A lone phenylalanine, carried on a loop near the end of the chain, stands apart from an otherwise helical site on the exodeoxyribonuclease 7 small subunit of a Clostridiales bacterium. The helices offer a stretch of leucines and other hydrophobic residues, bordered by glutamates and asparagines. The binder is a nanobody of 126 residues, numbered sequentially rather than by an antibody scheme. Every structure and binding outcome described here is predicted, and none has been measured.

The target sequence is: MAEKRKKEPEKMTFEEASARLEEIVNTLETGAEPLDKMLALYEEGTALLRRANALLSDAEARVQKVTPEGETVPFEG

The starting nanobody is: QVQLVESGGGLVQAGDSLRLSCAASGRTSSLKIVAWFRQAPGKEREFVAAILLLYGQTYYADSVRGRFTISKDNAKNTVNLRMNSLKSEDTAIYYCAAANRVVLDIHTLEGKIDYWGQGTQVTVSS

Computed backbone of the complex, before any changes:
Amino acid sequence: MAEKRKKEPEKMTFEEASARLEEIVNTLETGAEPLDKMLALYEEGTALLRRANALLSDAEARVQKVTPEGETVPFEG
Amino acid sequence: QVQLVESGGGLVQAGDSLRLSCAASGRTSSLKIVAWFRQAPGKEREFVAAILLLYGQTYYADSVRGRFTISKDNAKNTVNLRMNSLKSEDTAIYYCAAANRVVLDIHTLEGKIDYWGQGTQVTVSS
């Protein structure tokens, strides 16, 4: 499926940001790209991580308005 | 192939600190995330902390946040868990774990672990 329409991290879902971040990490691990491309990828990964962490923080805040144990604790982070 | 070896476990008093280390050997360049899990007697294994190796981002279970710190030591090629203000509830076997994948949803992390250590016992007496 073609999906190359979302390029901005601030508009990504958690799943989209995670998937793109993993692609970037795998590419950086190979070292196959020119240095300027590698630096740009690293910076993109930083933005994706920031996005994913913001979404986790939002989810955490919503969970904290429910009892702290046993009944509804779907996520800790 | 990766091998993980934990060290630093032992018997301590409540309120003490302890430092666990996880040494990785083998084809470690493929590792993306390292985590600590623990299993107390009669309980299911639970997530404690994780670190995303490239970026240094850390994650903690709520039960340990503020007391435990996960970090990597590039000079020694280890991932460490510093445990402060230990409580009897922290008594467990602590496992080092690692995956070849980036996993940001800690609720799914355990099922995506590729390598497990043998575990090291931590016992906190009151």
């Amino acid at each position: 499926m073609a999906e190359k329409r979302k390029k901005e991290p601030e508009k990504m879902t958690f799943e989209e940001a995670s998937a793109r971040l993993e692609e970037i990490v795998n590419t950086l691990e190979t070292g196959a790209e020119p240095l300027d491309k590698m630096l740009a990828l690293y910076e993109e990964g930083t933005a994706l991580l920031r996005r994913a962490n913001a979404l986790l923080s939002d989810a955490e805040a919503r969970v904290q308005k429910v009892t702290p144990e046993g009944e509804t604790v779907p996520f800790e982070g | 192939q990766v091998q993980l070896v934990e060290s630093g476990g032992g018997l301590v008093q409540a309120g003490d600190s302890l430092r666990l280390s996880c040494a990785a050997s083998g084809r470690t360049s493929s590792l993306k995330i390292v985590a600590w899990f623990r299993q107390a007697p009669g309980k299911e294994r639970e997530f404690v902390a994780a670190i995303l190796l490239l970026y240094g981002q850390t994650y903690y279970a709520d039960s340990v946040r503020g007391r435990f710190t996960i970090s990597k030591d590039n000079a020694k090629n280890t991932v460490n868990l510093r445990m402060n203000s230990l409580k009897s509830e922290d008594t467990a076997i602590y496992y080092c774990a690692a995956a070849n994948r980036v996993v940001l949803d800690i609720h799914t992390l355990e099922g995506k672990i590729d390598y497990w250590g043998q575990g090291t016992q931590v016992t906190v007496s009151s």

In the starting model, the nanobody's CDR2 and CDR3 cover the hydrophobic stretch, while K32 in CDR1 and R101 in CDR3 pair with the target's E29 and E22. The loop phenylalanine, F75, meets the binder's H107. Each step mutates the best design so far, called the parent, and is judged against it. Mutated positions always belong to the binder.

The first step, Y55N+I106V, ranks far lower than the starting design. In CDR2, Y55 lies against the target's L21, Y42, G45 and L49 and hydrogen-bonds to the backbone of Y42, while I106 in CDR3 touches the target's E76. The variant has no reliable pose. A small, polar asparagine seems a poor substitute for a ring on so hydrophobic a surface, although the mutations cannot be judged separately.

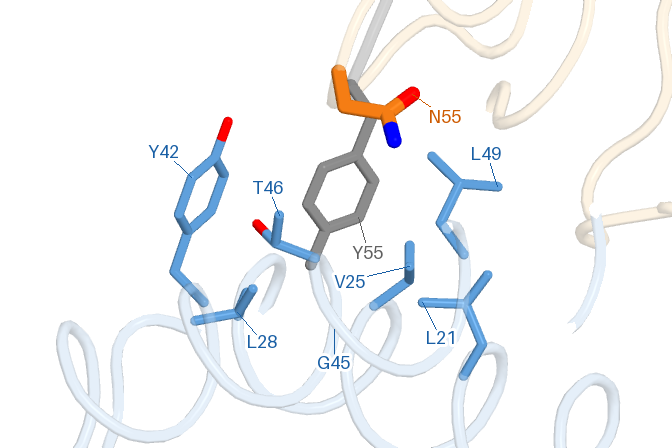
Y55N laid onto the parent's pose near target L21, Y42, G45 and L49, with the old side chain gray, the new one orange and target residues blue. Only one of the repeated predictions is pictured each time, with dashes for its possible hydrogen bonds; only those that persist from model to model count as bonds in the text.

With K32R+Q57E, the nanobody is predicted to bind far worse. The parent's K32 rests on the target's V25, hydrogen-bonds to N26 and forms a salt bridge with E29. Q57, in CDR2, leans on the target's L49 and hydrogen-bonds to N53. Arginine keeps a positive charge, whereas glutamate brings a new charge beside a leucine and gives up the amide donor. That may be the costlier change, but no dependable complex emerges to show it.

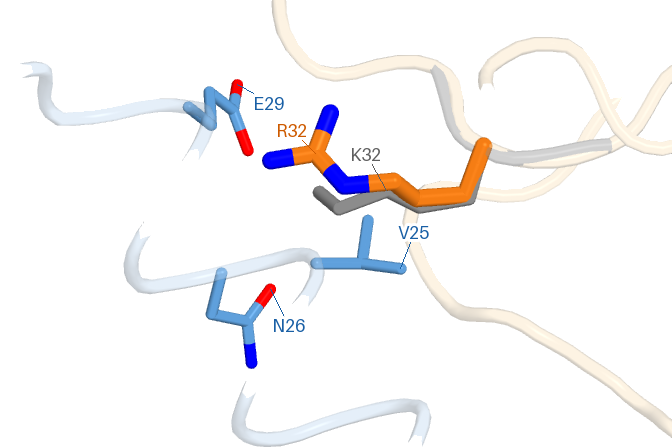
K32R overlaid on the parent's pose, with target V25, N26 and E29.

S30R+H107Y also ranks far lower. S30 in CDR1 only grazes the target's E29, while H107 sits against F75 and hydrogen-bonds to the backbone of E76. Both replacements are bulkier and could crowd the edges of the site, but the variant cannot be placed with confidence and the cause stays open.

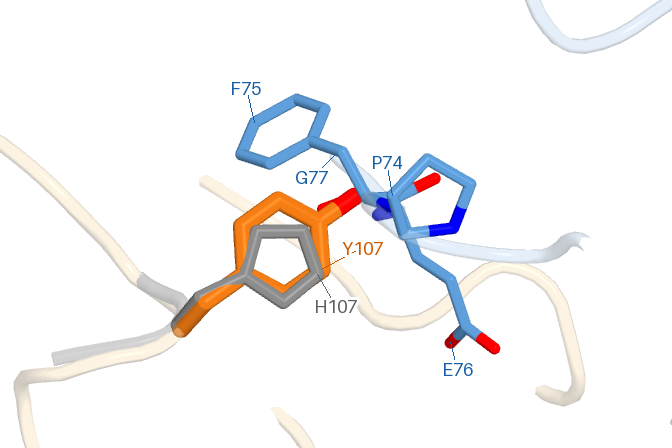
H107Y overlaid on the parent's pose, beside target F75, E76 and G77.

The CDR3 pair L104F+D105E is predicted to bind far worse. L104 nestles among the target's F14, S18, L21 and L49, and D105 touches F14. No convincing pose remains after mutation. A rigid ring may not fit where leucine does, though the longer acid next to it could also be responsible.

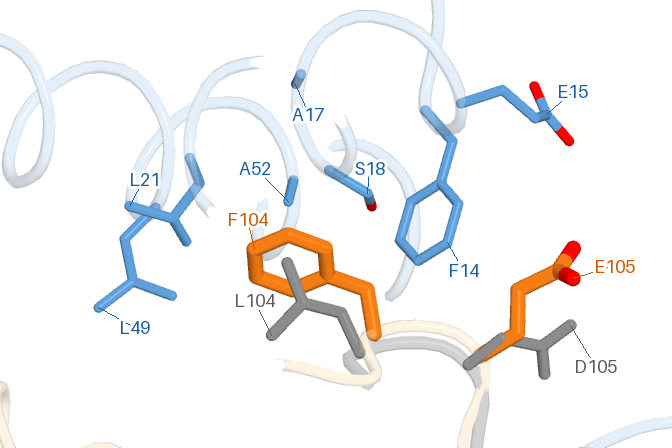
L104F+D105E overlaid on the parent's pose, among target F14, S18, L21 and L49.

I33M+Y55F ranks higher and becomes the parent. Without the hydroxyl, residue 55 gives up its hydrogen bond to the backbone of the target's Y42, yet the ring still covers L21, Y42, G45 and L49 and now reaches V25 and L28. This suggests that the surface rewards nonpolar coverage more than that bond. Residue 33 in CDR1 has no consistent target contact in either form, but an indirect contribution cannot be excluded.

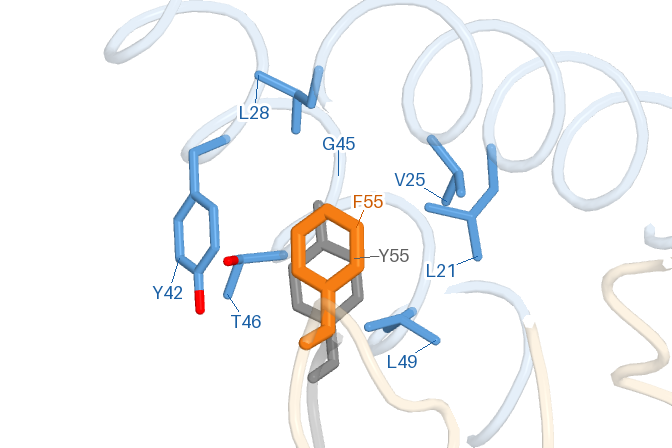
Y55F with target L21, V25, L28, Y42, G45 and L49.

Made on this new parent, L52M is predicted to bind worse. The CDR2 leucine touches the target's L49, and methionine extends to L21 as well. Elsewhere, however, Y59 loses its hydrogen bond to the target's N53, V102 comes away from E22, and L104 from L49. The longer side chain appears to gain its contact by unsettling its neighbours.

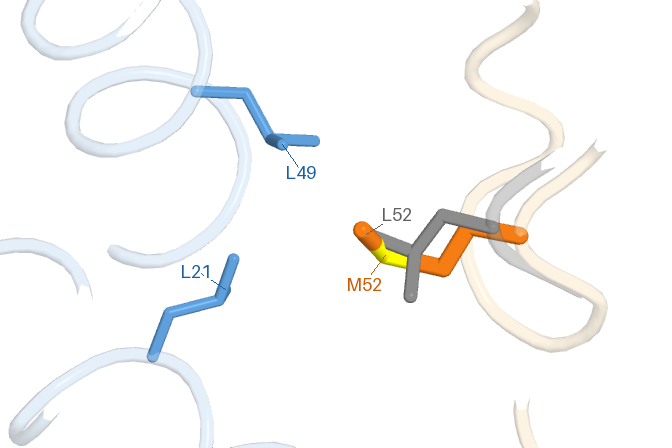
L52M beside target L21 and L49.

H107G+K112N ranks far lower. Glycine removes the ring that lies against the target's F75 and may make CDR3 more flexible. K112, in the same loop, has no lasting contact with the target, so any effect there is probably indirect. The prediction yields no trustworthy pose from which to divide the blame.

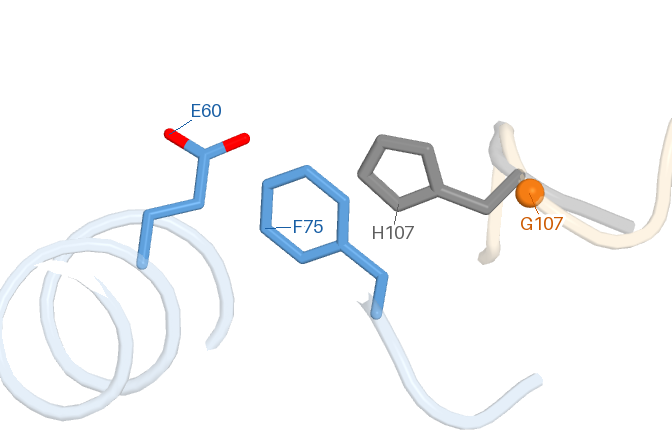
H107G overlaid on the parent's pose, near target E60 and F75.

K32R+D105N is predicted to bind better, and both mutations are carried forward. Like lysine, R32 lies along the target's V25 and E29, but it hydrogen-bonds to N26 in place of the salt bridge to E29. N105 keeps the contact with F14, and V102 gains a backbone hydrogen bond to the target's E22. Removing a negative charge next to an aromatic ring, on an acidic target, plausibly helps, though neither mutation is isolated. Since arginine is accepted here, suspicion for the earlier K32R+Q57E result falls mainly on Q57E.

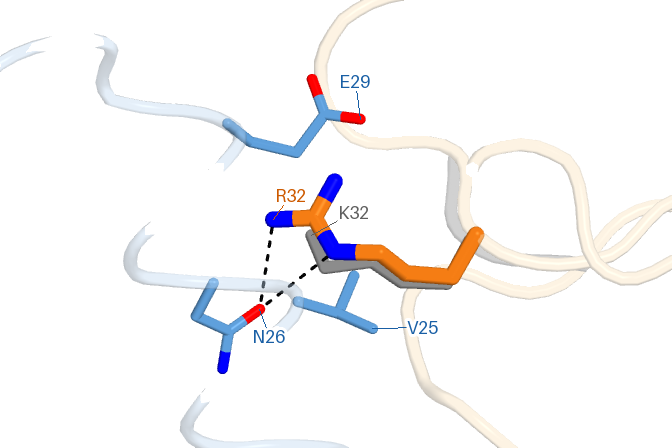
K32R with target V25, N26 and E29.

The next step, Y59R+V102S, ranks far lower. Y59 in CDR2 hydrogen-bonds to the target's N53, and V102 in CDR3 presses against E22 and V25 while bonding to E22 through its backbone. Serine could in principle keep that bond, but it offers little nonpolar surface, and arginine differs from tyrosine in both shape and charge. The variant settles into no credible pose, and either change could be the reason.

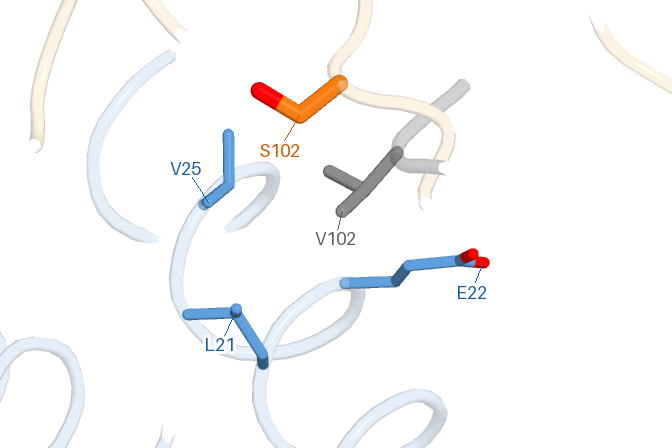
V102S near target L21, E22 and V25.

For V102Q+N105V, predicted binding is far worse. Q102 merely brushes the target's L21 and V25, without valine's hold on E22, and V105 touches the target's L56 instead of F14. The disturbance spreads: R32 loses its hydrogen bond to N26, Q57 its contact with L49, and L104 its contact with S18. CDR3 seems to sit differently, and once again a polar residue at 102 accompanies a large decline, though not as the only change.

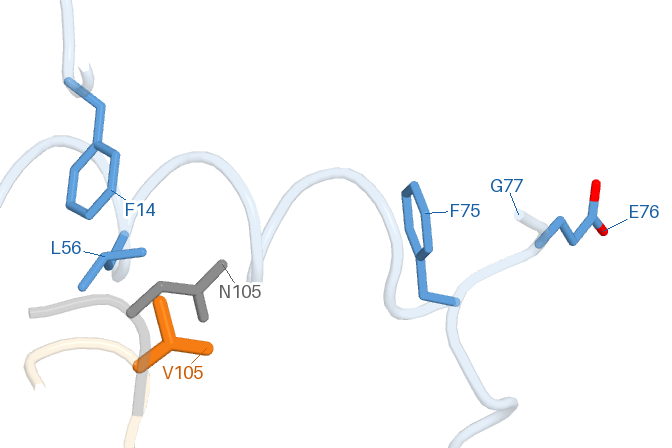
N105V with target F14, L56 and F75.

G56E ranks higher and joins the parent. Neither glycine nor glutamate at this CDR2 position makes a persistent contact with the target, so the contacts do not explain the gain. Replacing glycine may restrict the loop next to F55, but that is conjecture.

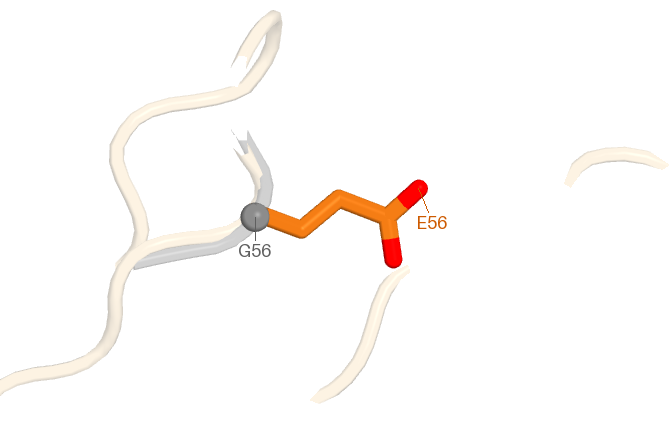
G56E, with no target residue close enough to be drawn.

R32K+N105D, which restores the original residues at both positions, is predicted to bind worse. K32 recovers the salt bridge to the target's E29 and touches V25, but lacks arginine's hydrogen bond to N26. D105 still meets F14, while R101 loses its salt bridge to the target's E22. The arginine and asparagine pair is thus favored in a second background, although their individual shares remain unknown.

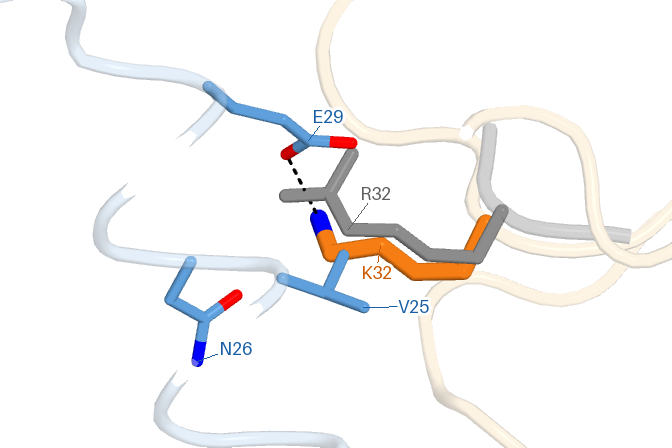
R32K with target V25, N26 and E29.

On its own, H107G ranks lower. In the current parent, H107 lies against the target's E60 and F75 and hydrogen-bonds to E60. Glycine keeps none of this, and the binder's Y59 also loses its hold on N53. The histidine evidently contributes, perhaps by steadying the wider pose. The decline is milder than with H107G+K112N, but the parents differ, so the gap cannot simply be assigned to K112N.

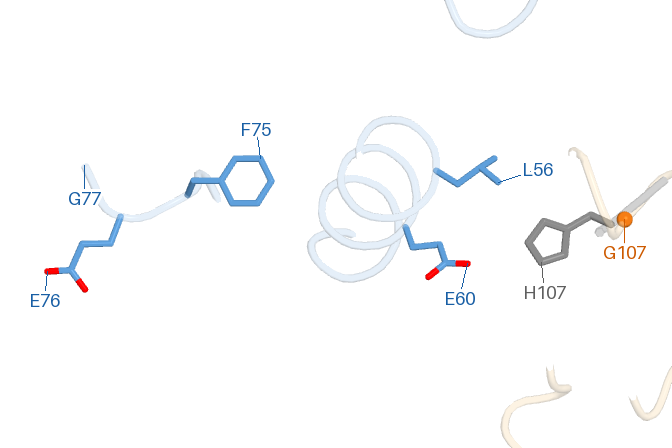
H107G with target L56, E60 and F75.

Y59T+R101L is predicted to bind far worse. Y59 both touches and hydrogen-bonds to the target's N53, and R101 forms a salt bridge with E22. Threonine is probably too short to stand in for tyrosine, and leucine cannot pair with a charge. With both polar anchors altered together, the model finds no secure placement.

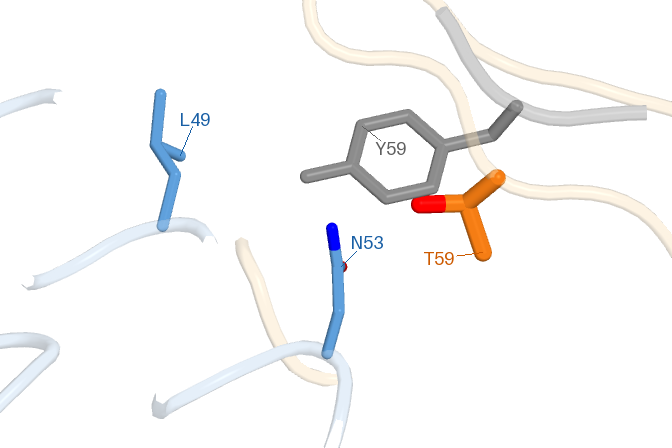
Y59T near target L49 and N53.

The single mutation Y59P ranks far lower. Proline makes no sustained contact with the target, so the hydrogen bond and packing at N53 disappear, and a new contact between the binder's V102 and the target's L21 does not compensate. This isolates position 59 as sensitive, although proline may distort the backbone as well as remove the tyrosine's interactions.

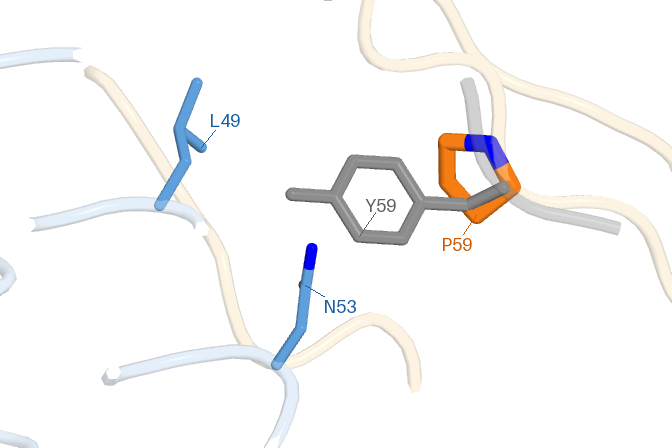
Y59P near target L49 and N53.

L104M ranks about level with the parent, which is retained. Methionine reaches the same target residues as leucine, namely F14, S18, L21 and L49, while the binder's L52 slips off L49. The pocket appears to accept a flexible hydrophobic side chain of similar size without rewarding it.

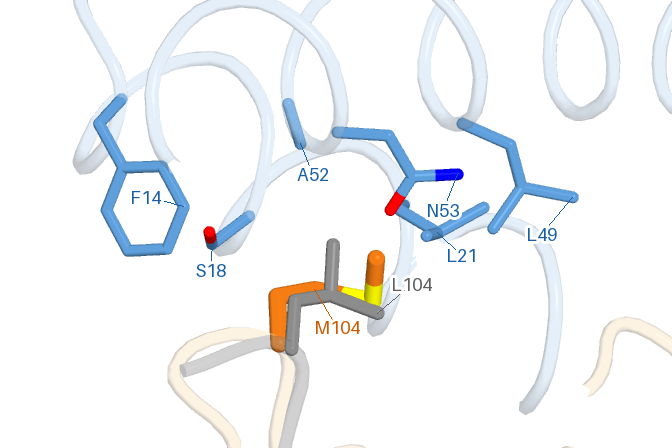
L104M among target F14, S18, L21 and L49.

With L52Y+Y59Q, the design is predicted to bind far worse, and no pose is assigned with confidence. The parent's L52 rests on the target's L49, and Y59 engages N53. Tyrosine at 52 adds bulk where methionine already ranked lower, while glutamine at 59 can form hydrogen bonds but lacks the ring's reach and rigidity. Either could account for the result.

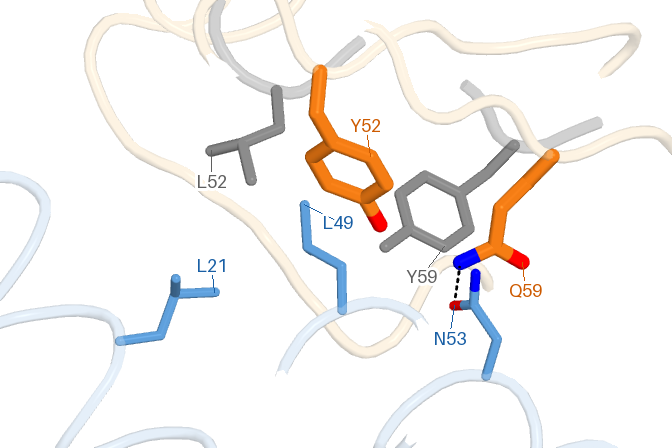
L52Y+Y59Q near target L21, L49 and N53.

The best design overall is therefore K32R+I33M+Y55F+G56E+D105N. It ranks far higher than the starting nanobody, and its interface is predicted with confidence.

Its sequence is: QVQLVESGGGLVQAGDSLRLSCAASGRTSSLRMVAWFRQAPGKEREFVAAILLLFEQTYYADSVRGRFTISKDNAKNTVNLRMNSLKSEDTAIYYCAAANRVVLNIHTLEGKIDYWGQGTQVTVSS

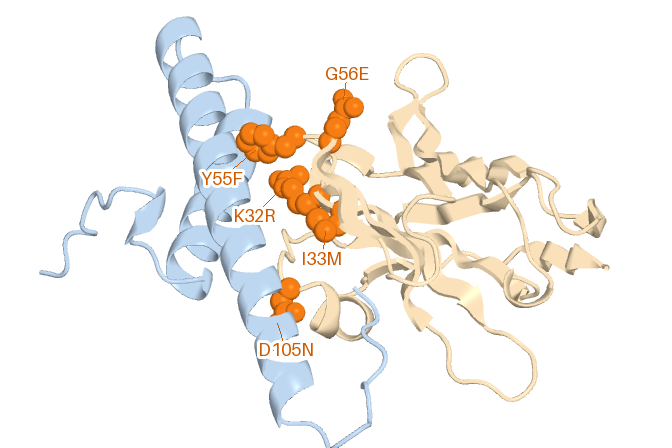
The final complex, with the target pale blue, the binder pale orange and the side chains that differ from the start as orange spheres.

The predictions favor a binder that covers the target's hydrophobic stretch, around L21, V25 and L49, with closely fitting nonpolar side chains. These are phenylalanine at 55, leucine at 52 and 54, valine at 102, and leucine or methionine at 104. Around this centre, they favor polar partners matched to the rim: Q57 and Y59 for the target's N53, R101 for E22, and H107 for E60 and F75. R32, facing the target's N26 and E29, and a neutral N105, against F14, are preferred as a pair. Glutamate at 56 is favored for reasons the contacts do not reveal, and M33 has no demonstrated role of its own.

The changes most clearly disfavored are those made singly: methionine at 52, proline at 59 and glycine at 107. Evidence from paired mutations is less certain, but it argues against small or polar residues at 55 and 102, aromatic rings at 52 and 104, an acid at 57, and loss of the charge at 101. Every variant that replaces Y59 ranks far lower, so the predictions favor keeping that tyrosine against the target's N53.